# Tuning a nanobody against a bacterial Panacea domain

The target, a bacterial antitoxin SocA-like Panacea domain-containing protein, poses a problem of mixed chemistry. Aromatic rings and a methionine lie among charged and polar groups on its helices and loops, so a binder must cover greasy surface without leaving polar atoms buried and unpaired.

Target sequence: MEDVQQIASYISQRYEKEYGRQIDEMKLHKLLYLTQREAIIETGEPLFEDQFEAWKYGPVLYSVHKAFQTDKLHGEMLSEETIGKYKKVFDKVFSSYAPKDSWSLSTLSHGEYSWRKAREGYDPDSACRAKIRVEDIRVDAQRIKQRRIMLNLLGV

Starting nanobody: EVQLVESGGGLVQPGGSLRLSCAASGFTSSRSTYIGWVRRAPGKGEELVARINRNSGDTSYADSVKGRFTISADISKNTAYLQMNSLRVEDTAVYYCAKGGKFPEDGPEAFVYWGQGTLVTVSS

Co-folded model of the target and the binder:
């Protein structure tokens, strides 16, 4: 399991390099969620142990939120070995999702079984800190994996 | 390190007024530009009552307190205030001072620094 602060730092730095501007915090959380889901698709296992909370506009990692808001989102960079090991994961997230704006990613998050399951019993506009279970992210990962297989078979 | 200390709570009759103060000490991040008041009433969850952006002066209020409560900040004293007028029994709660940065969620979950709270009781 990798250090989520190092993963967040890597995503932030790569985004700044590729886009020429600092990543906004909302997008950072969404890309972290999609990185976790993609790691499960690619390797069968989550990349980090930290659990997302099912906030109103999508999954949020409170520890990253607090670090970002307090200027403490620092840490050693991911090793070249770790970046290489998960290269397909990071490259997929940056090719498919990083170009999308934060609100489009929020809308995508609202379609995730994992987020909806954690929100059960909460009004759509209510504050919610319920934990998103990794088992429910695996459900989304399997759905996406199967959708990719089906689209490939149909030639789309 | 960072401390938020509330004061000014107490017992007051319906229709009365109280002024809450929140003194911040220690270094806070330049990203933490919002200071606000969150209350927790008996048997209820947290409610963001009011917040102010210390840099722009922009304010927002819960519908339940609009026209009765006023948030303000004194940057030179690193202090925020909540003036509570025309108090009602349903305003009885523990009031917490909190700070955080800009984020789309505008509820209590987004704050990253918290005070210990001060009790406000509105009763005849």
């Amino acid at each position: 399991m990798e250090d989520v602060q190092q993963i967040a730092s890597y995503i932030s730095q790569r985004y700044e390099k590729e886009y020429g501007r600092q990543i906004d915090e909302m997008k950072l959380h969404k890309l972290l969620y999609l990185t976790q889901r993609e790691a499960i698709i690619e390797t069968g296992e989550p990349l980090f142990e930290d659990q997302f909370e099912a906030w109103k506009y999508g999954p949020v990692l409170y520890s990253v939120h607090k670090a970002f808001q307090t200027d403490k989102l620092h840490g050693e960079m991911l090793s070249e070995e770790t970046i290489g090991k998960y290269k397909k994961v990071f490259d997929k997230v940056f090719s498919s999702y990083a170009p999308k704006d934060s609100w489009s990613l929020s809308t995508l998050s609202h379609g995730e079984y994992s987020w909806r399951k954690a929100r059960e019993g909460y009004d759509p506009d209510s504050a919610c800190r319920a934990k998103i279970r990794v088992e429910d992210i695996r459900v989304d990962a399997q759905r996406i994996k199967q959708r990719r297989i089906m689209l490939n078979l149909l030639g789309v | 390190e960072v401390q938020l200390v509330e004061s000014g709570g107490g017992l007051v009759q319906p229709g009365g007024s109280l002024r809450l103060s929140c003194a911040a000490s220690g270094f806070t991040s330049s990203r933490s530009t919002y200071i606000g008041w969150v209350r927790r009433a008996p048997g209820k969850g947290e409610e963001l009552v009011a917040r102010i952006n210390r840099n722009s002066g922009d304010t927002s209020y819960a519908d339940s307190v609009k026209g009765r409560f006023t948030i303000s900040a004194d940057i030179s004293k690193n202090t925020a205030y909540l003036q509570m007028n025309s108090l009602r029994v349903e305003d009885t709660a523990v009031y917490y001072c909190a700070k955080g940065g800009k984020f789309p969620e505008d509820g209590p979950e987004a704050f990253v620094y918290w005070g210990q709270g001060t009790l406000v009781t509105v009763s005849s």

All structures and effects described here are computed rather than measured, and real binding may differ. Each step mutates the current lead, the best nanobody so far, and is compared with it.

1. E109H and F111Y alter the binder's CDR3 loop. Glu109 lies against target Trp55, Ala127 and Arg129, and the Phe111 backbone hydrogen-bonds to target Tyr62. The pair is expected to reduce affinity sharply and is dropped. No reliable binding arrangement emerges, perhaps partly because a negative charge near target Arg129 is lost.

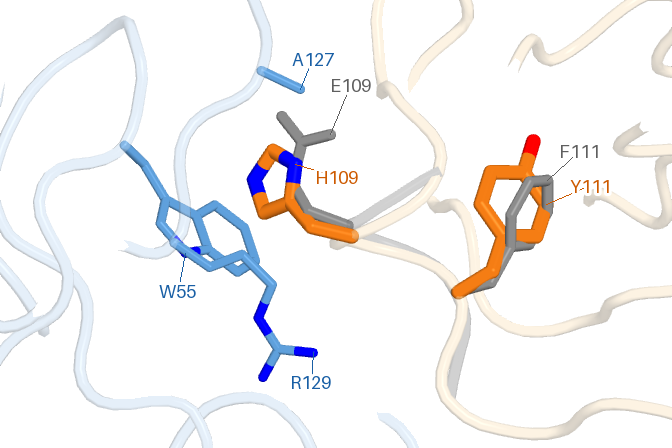
E109H and F111Y overlaid on the lead's pose, with old side chains gray, new ones orange, and target Trp55, Ala127 and Arg129 blue. Only one of the repeated predictions is pictured each time, with dashes for its possible hydrogen bonds; the description keeps to bonds found in a majority of the models.

2. G101D and F103L also fall in CDR3. The Gly101 backbone bonds to target Gln69, while Phe103 nestles among target Glu25, Met26, His29, Trp55, Val60 and His65. The modelled interaction gets far weaker, and the lead stands. The variant's placement is uncertain; leucine may fill the pocket poorly, or aspartate may crowd the loop.

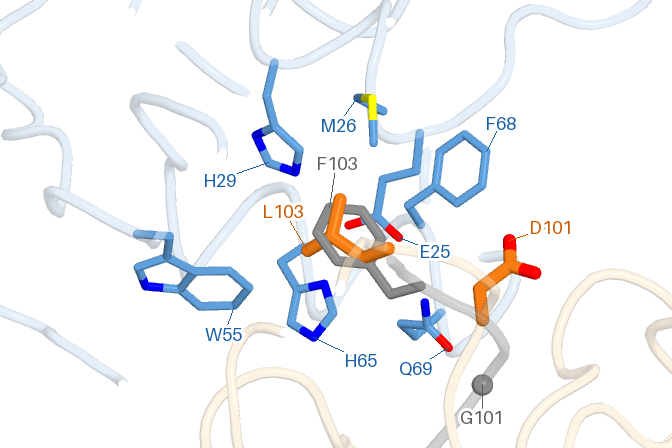
G101D and F103L among target Glu25, Met26, His29, Trp55, His65 and Gln69.

3. F103Y adds a hydroxyl to that pocket ring, and E109W replaces the glutamate beside target Trp55, Ala127 and Arg129. This is expected to enhance affinity, and the variant becomes the current lead. Tyr103 keeps the pocket contacts except His65, while Trp109 adds target Cys128 and a backbone bond to Tyr62. Broader packing may outweigh the hydrogen bonds lost from binder Lys102 to target Gln69 and from binder Glu105 to target Tyr57, though neither mutation can be credited alone.

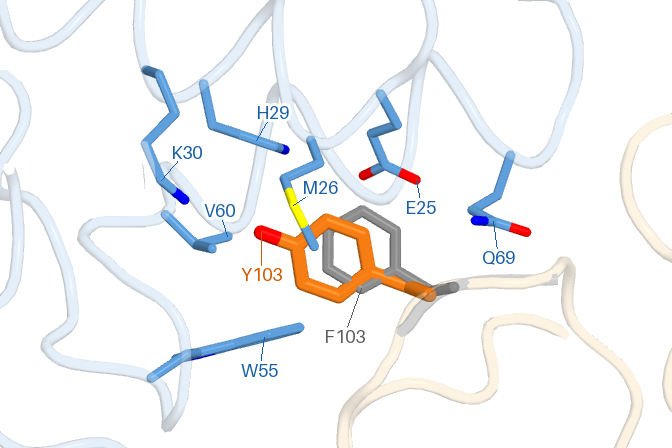
F103Y with target Glu25, Met26, His29, Trp55 and Val60.

4. S29Y replaces a CDR1 serine that touches target Thr70 and hydrogen-bonds to Gln69 and Asp71. G107W replaces a CDR3 glycine that grazes target Ala127. Predicted affinity falls steeply, so neither is kept. The model cannot place this variant with confidence; the bulky rings may disrupt the serine's bonds or the turn of CDR3.

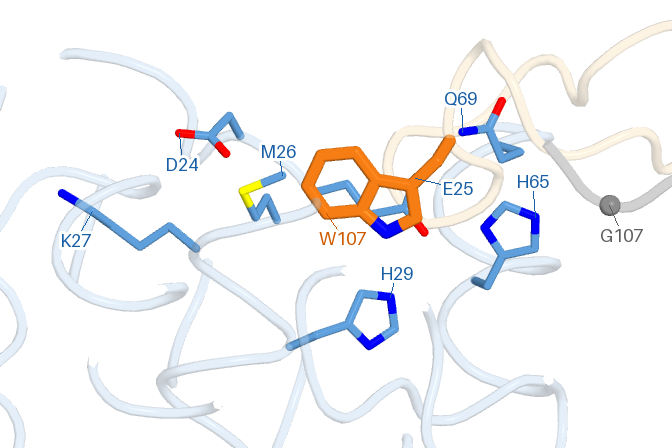
G107W overlaid on the lead's pose, with target Glu25, Met26, His29, His65 and Gln69.

5. T28Y changes a CDR1 residue with no stable target contact, and Y113R changes a CDR3 ring resting on target Thr70. The modelled interaction becomes much weaker, leaving the lead in place. There is no trustworthy complex to inspect, but arginine may be unwelcome near target Lys66.

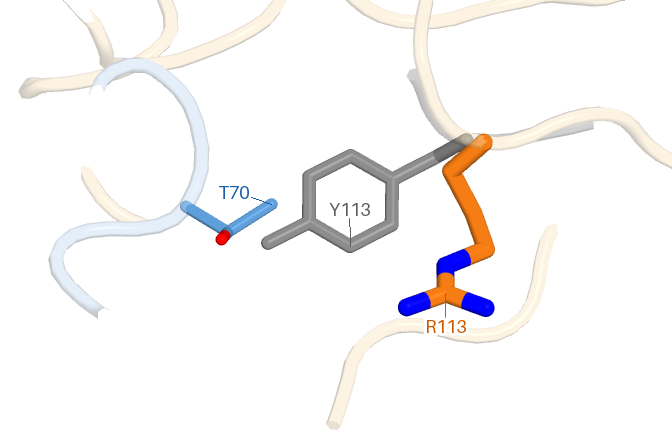
Y113R overlaid on the lead's pose beside target Thr70.

6. Y103I replaces the pocket tyrosine, and E105D shortens a CDR3 glutamate that touches target Trp55 and bonds to the Lys56 backbone. These mutations are expected to reduce affinity greatly and are discarded. The binding geometry is unresolved. Isoleucine may be a poor substitute for a flat ring, and aspartate may lack reach.

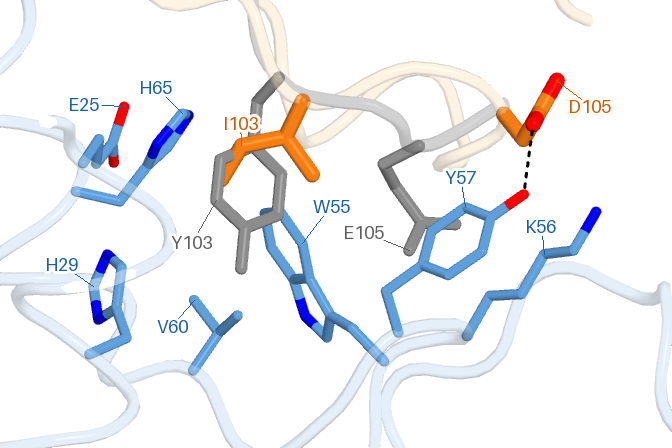
Y103I and E105D with target Glu25, His29, Trp55, Lys56 and Tyr57.

7. S29K replaces the serine bonded to target Gln69 and Asp71, while K102S shortens a CDR3 lysine that only brushes Gln69. The modelled interaction gets weaker, and the lead is unchanged. Lys29 forms a salt bridge with target Asp71, and Ser102 bonds to target Glu25 and Gln69. These new pairings may not repay the loss of Ser29's close fit, including its bond to the target backbone.

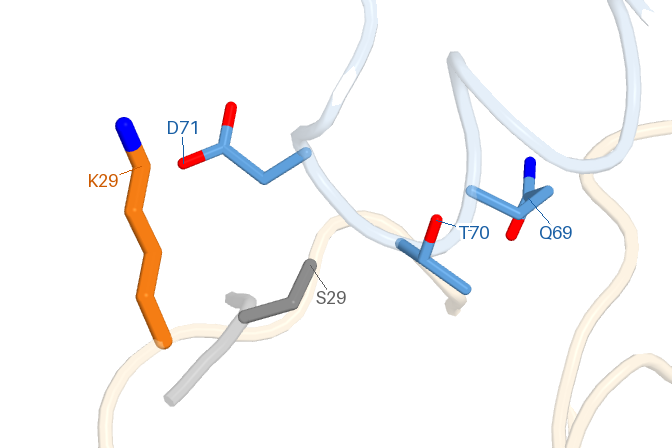
S29K beside target Gln69, Thr70 and Asp71.

8. R31K and V112L both preserve chemical class. In CDR1, Arg31 leans on target Phe68 and forms a salt bridge with Asp71; in CDR3, Val112 meets target Lys66, Gln69 and Thr70. A large loss of affinity is predicted, and both are dropped. No dependable arrangement is found, suggesting that side-chain shape matters at one or both positions.

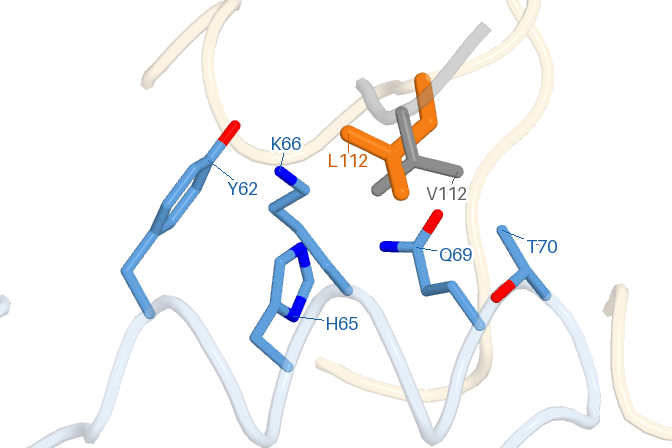
V112L with target Tyr62, His65, Lys66, Gln69 and Thr70.

9. E105S trims the glutamate contacting target Trp55 and the Lys56 backbone. W109E removes the ring spanning target Trp55, Ala127, Cys128 and Arg129. The pair is expected to reduce affinity and is set aside. Both new residues still touch Trp55, but the Lys56, Tyr62 and Cys128 contacts vanish, and binder Tyr103 loses target Glu25, His29 and Val60. Serine may be too short to anchor the loop.

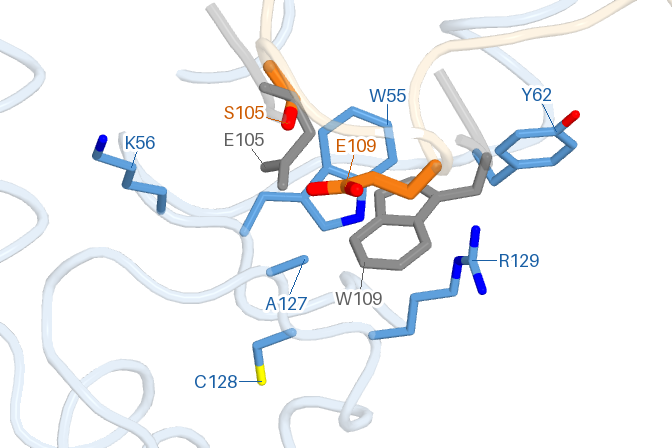
E105S and W109E with target Trp55, Lys56, Tyr62, Cys128 and Arg129.

10. R31G removes the side chain contacting target Phe68 and Asp71, while W109E again takes the ring off target Trp55 and Cys128. The modelled interaction weakens markedly, so the lead stays. The variant has no reliable placement. Read alongside step 8, this points toward a need for Arg31, although neither step isolates it.

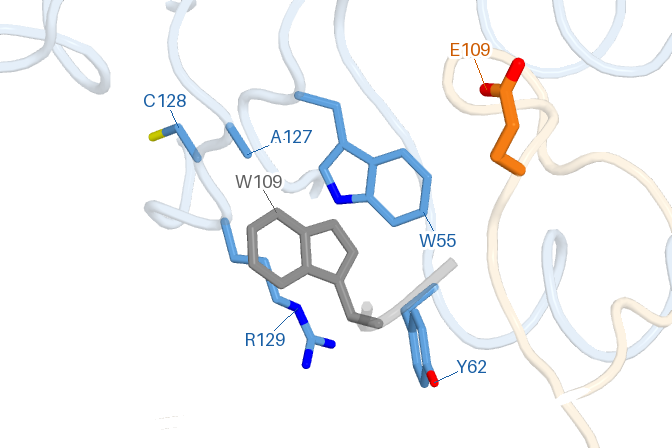
W109E overlaid on the lead's pose near target Trp55, Ala127, Cys128 and Arg129.

11. P104W replaces a CDR3 proline lying against target Met26 and Tyr57, and Y113T shrinks the side chain on target Thr70. Expected affinity drops, and neither is retained. Trp104 reaches no new partners, and Thr113 hardly meets Thr70. Binder Tyr103, Trp109 and Val112 also shed contacts, suggesting that the whole loop sits less snugly.

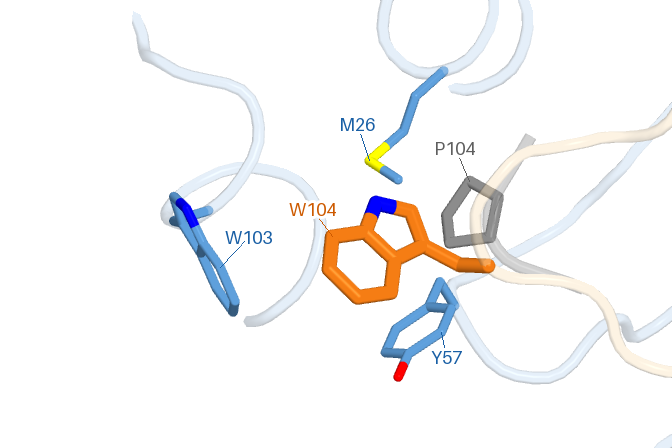
P104W with target Met26, Tyr57 and Trp103.

12. S32L changes a CDR1 serine bonded to the backbone of target Gln69, and K102R changes the lysine skimming the same residue. The modelled interaction gets stronger, making this the current lead. Leu32 now presses against Gln69, the Arg102 backbone bonds to it, and binder Tyr103 regains target His65. Together, the mutations may enclose the glutamine more closely.

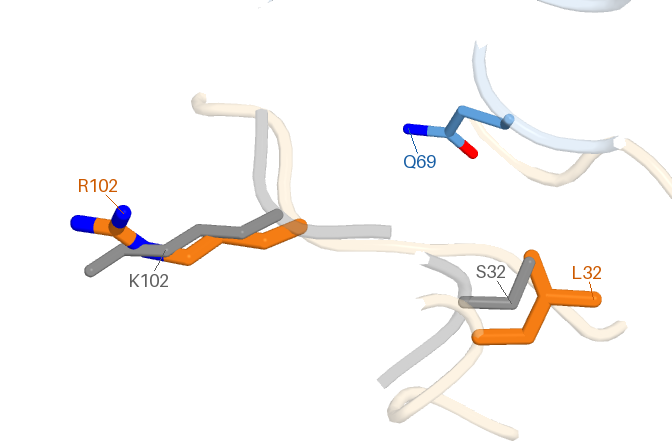
S32L and K102R around target Gln69.

13. G101L adds a side chain where the binder backbone bonds to target Gln69. Y103R puts a charge in place of the ring beside target Met26, His29 and Trp55. They are expected to reduce affinity severely and are rejected. No convincing complex forms in the model. As in step 2, crowding at position 101 or loss of the ring could be responsible.

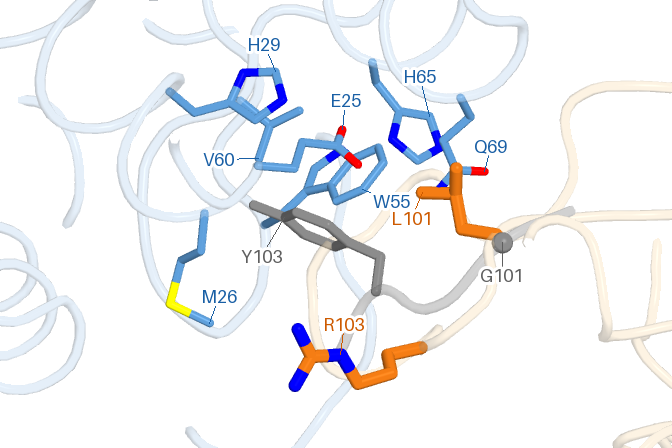
G101L and Y103R overlaid on the lead's pose, with target Met26, His29, Trp55 and Gln69.

14. S56T alters a CDR2 serine with no lasting target contact, and W109E replaces the ring on target Trp55, Ala127, Cys128 and Arg129. The combination is expected to enhance affinity and becomes the current lead. Thr56 stays uninvolved, and Glu109 keeps those partners except Cys128. Binder framework residue Glu46 gains a salt bridge with target Arg129, binder Glu105 shifts its bond from target Lys56 to Tyr57, and binder Arg31 loses a bond to target Gln22. Charge pairing near Arg129 may help, but steps 9 and 10 suggest that the result of W109E depends on the surrounding sequence.

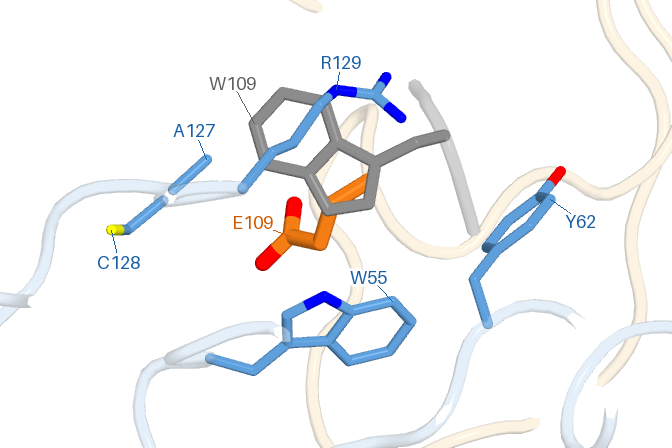
W109E beside target Trp55, Tyr62, Ala127, Cys128 and Arg129.

15. R54L replaces a CDR2 arginine with no regular target partner, and R102G replaces the arginine whose backbone bonds to target Gln69. The modelled interaction gets far weaker, and the lead holds. Neither new residue engages the target steadily, and binder Pro104, Glu105 and Val112 lose contacts. Glycine can still make backbone bonds, so added loop flexibility is a plausible cause.

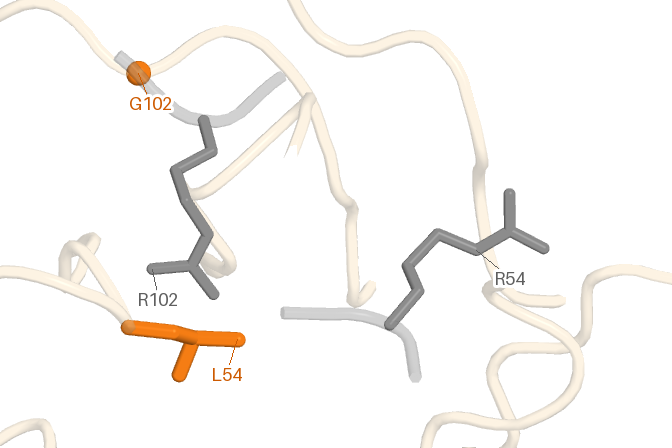
R54L and R102G, with no target residue near enough to draw.

The best design overall comes from step 14. It differs from the start by S32L, S56T, K102R and F103Y, with a confidently modelled interface and much stronger predicted binding.

Final nanobody: EVQLVESGGGLVQPGGSLRLSCAASGFTSSRLTYIGWVRRAPGKGEELVARINRNTGDTSYADSVKGRFTISADISKNTAYLQMNSLRVEDTAVYYCAKGGRYPEDGPEAFVYWGQGTLVTVSS

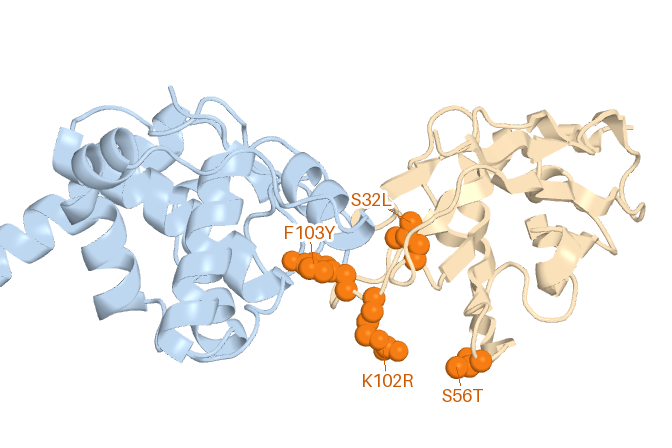
The final complex, with the target pale blue, the binder pale orange and side chains that differ from the start as orange spheres.

The predictions favor an interface carried by CDR3 and supported by CDR1, although paired mutations leave individual contributions uncertain. In CDR3, they favor an aromatic ring at 103 beside target Met26, His29 and Trp55, followed by a compact Pro104 and a Glu105 long enough to reach the target backbone. Binder position 109 accepts glutamate or tryptophan, depending on context. Around target Gln69 and Thr70, the preferred binder residues are Leu32, Gly101, Arg102, Val112 and Tyr113, while a small polar Ser29 and a positive Arg31 pair with target Asp71. The changes to avoid are removing the ring at 103 or 113, adding bulk at the CDR3 glycines, shortening residues 102 or 105, and assuming that a chemically similar side chain will fit.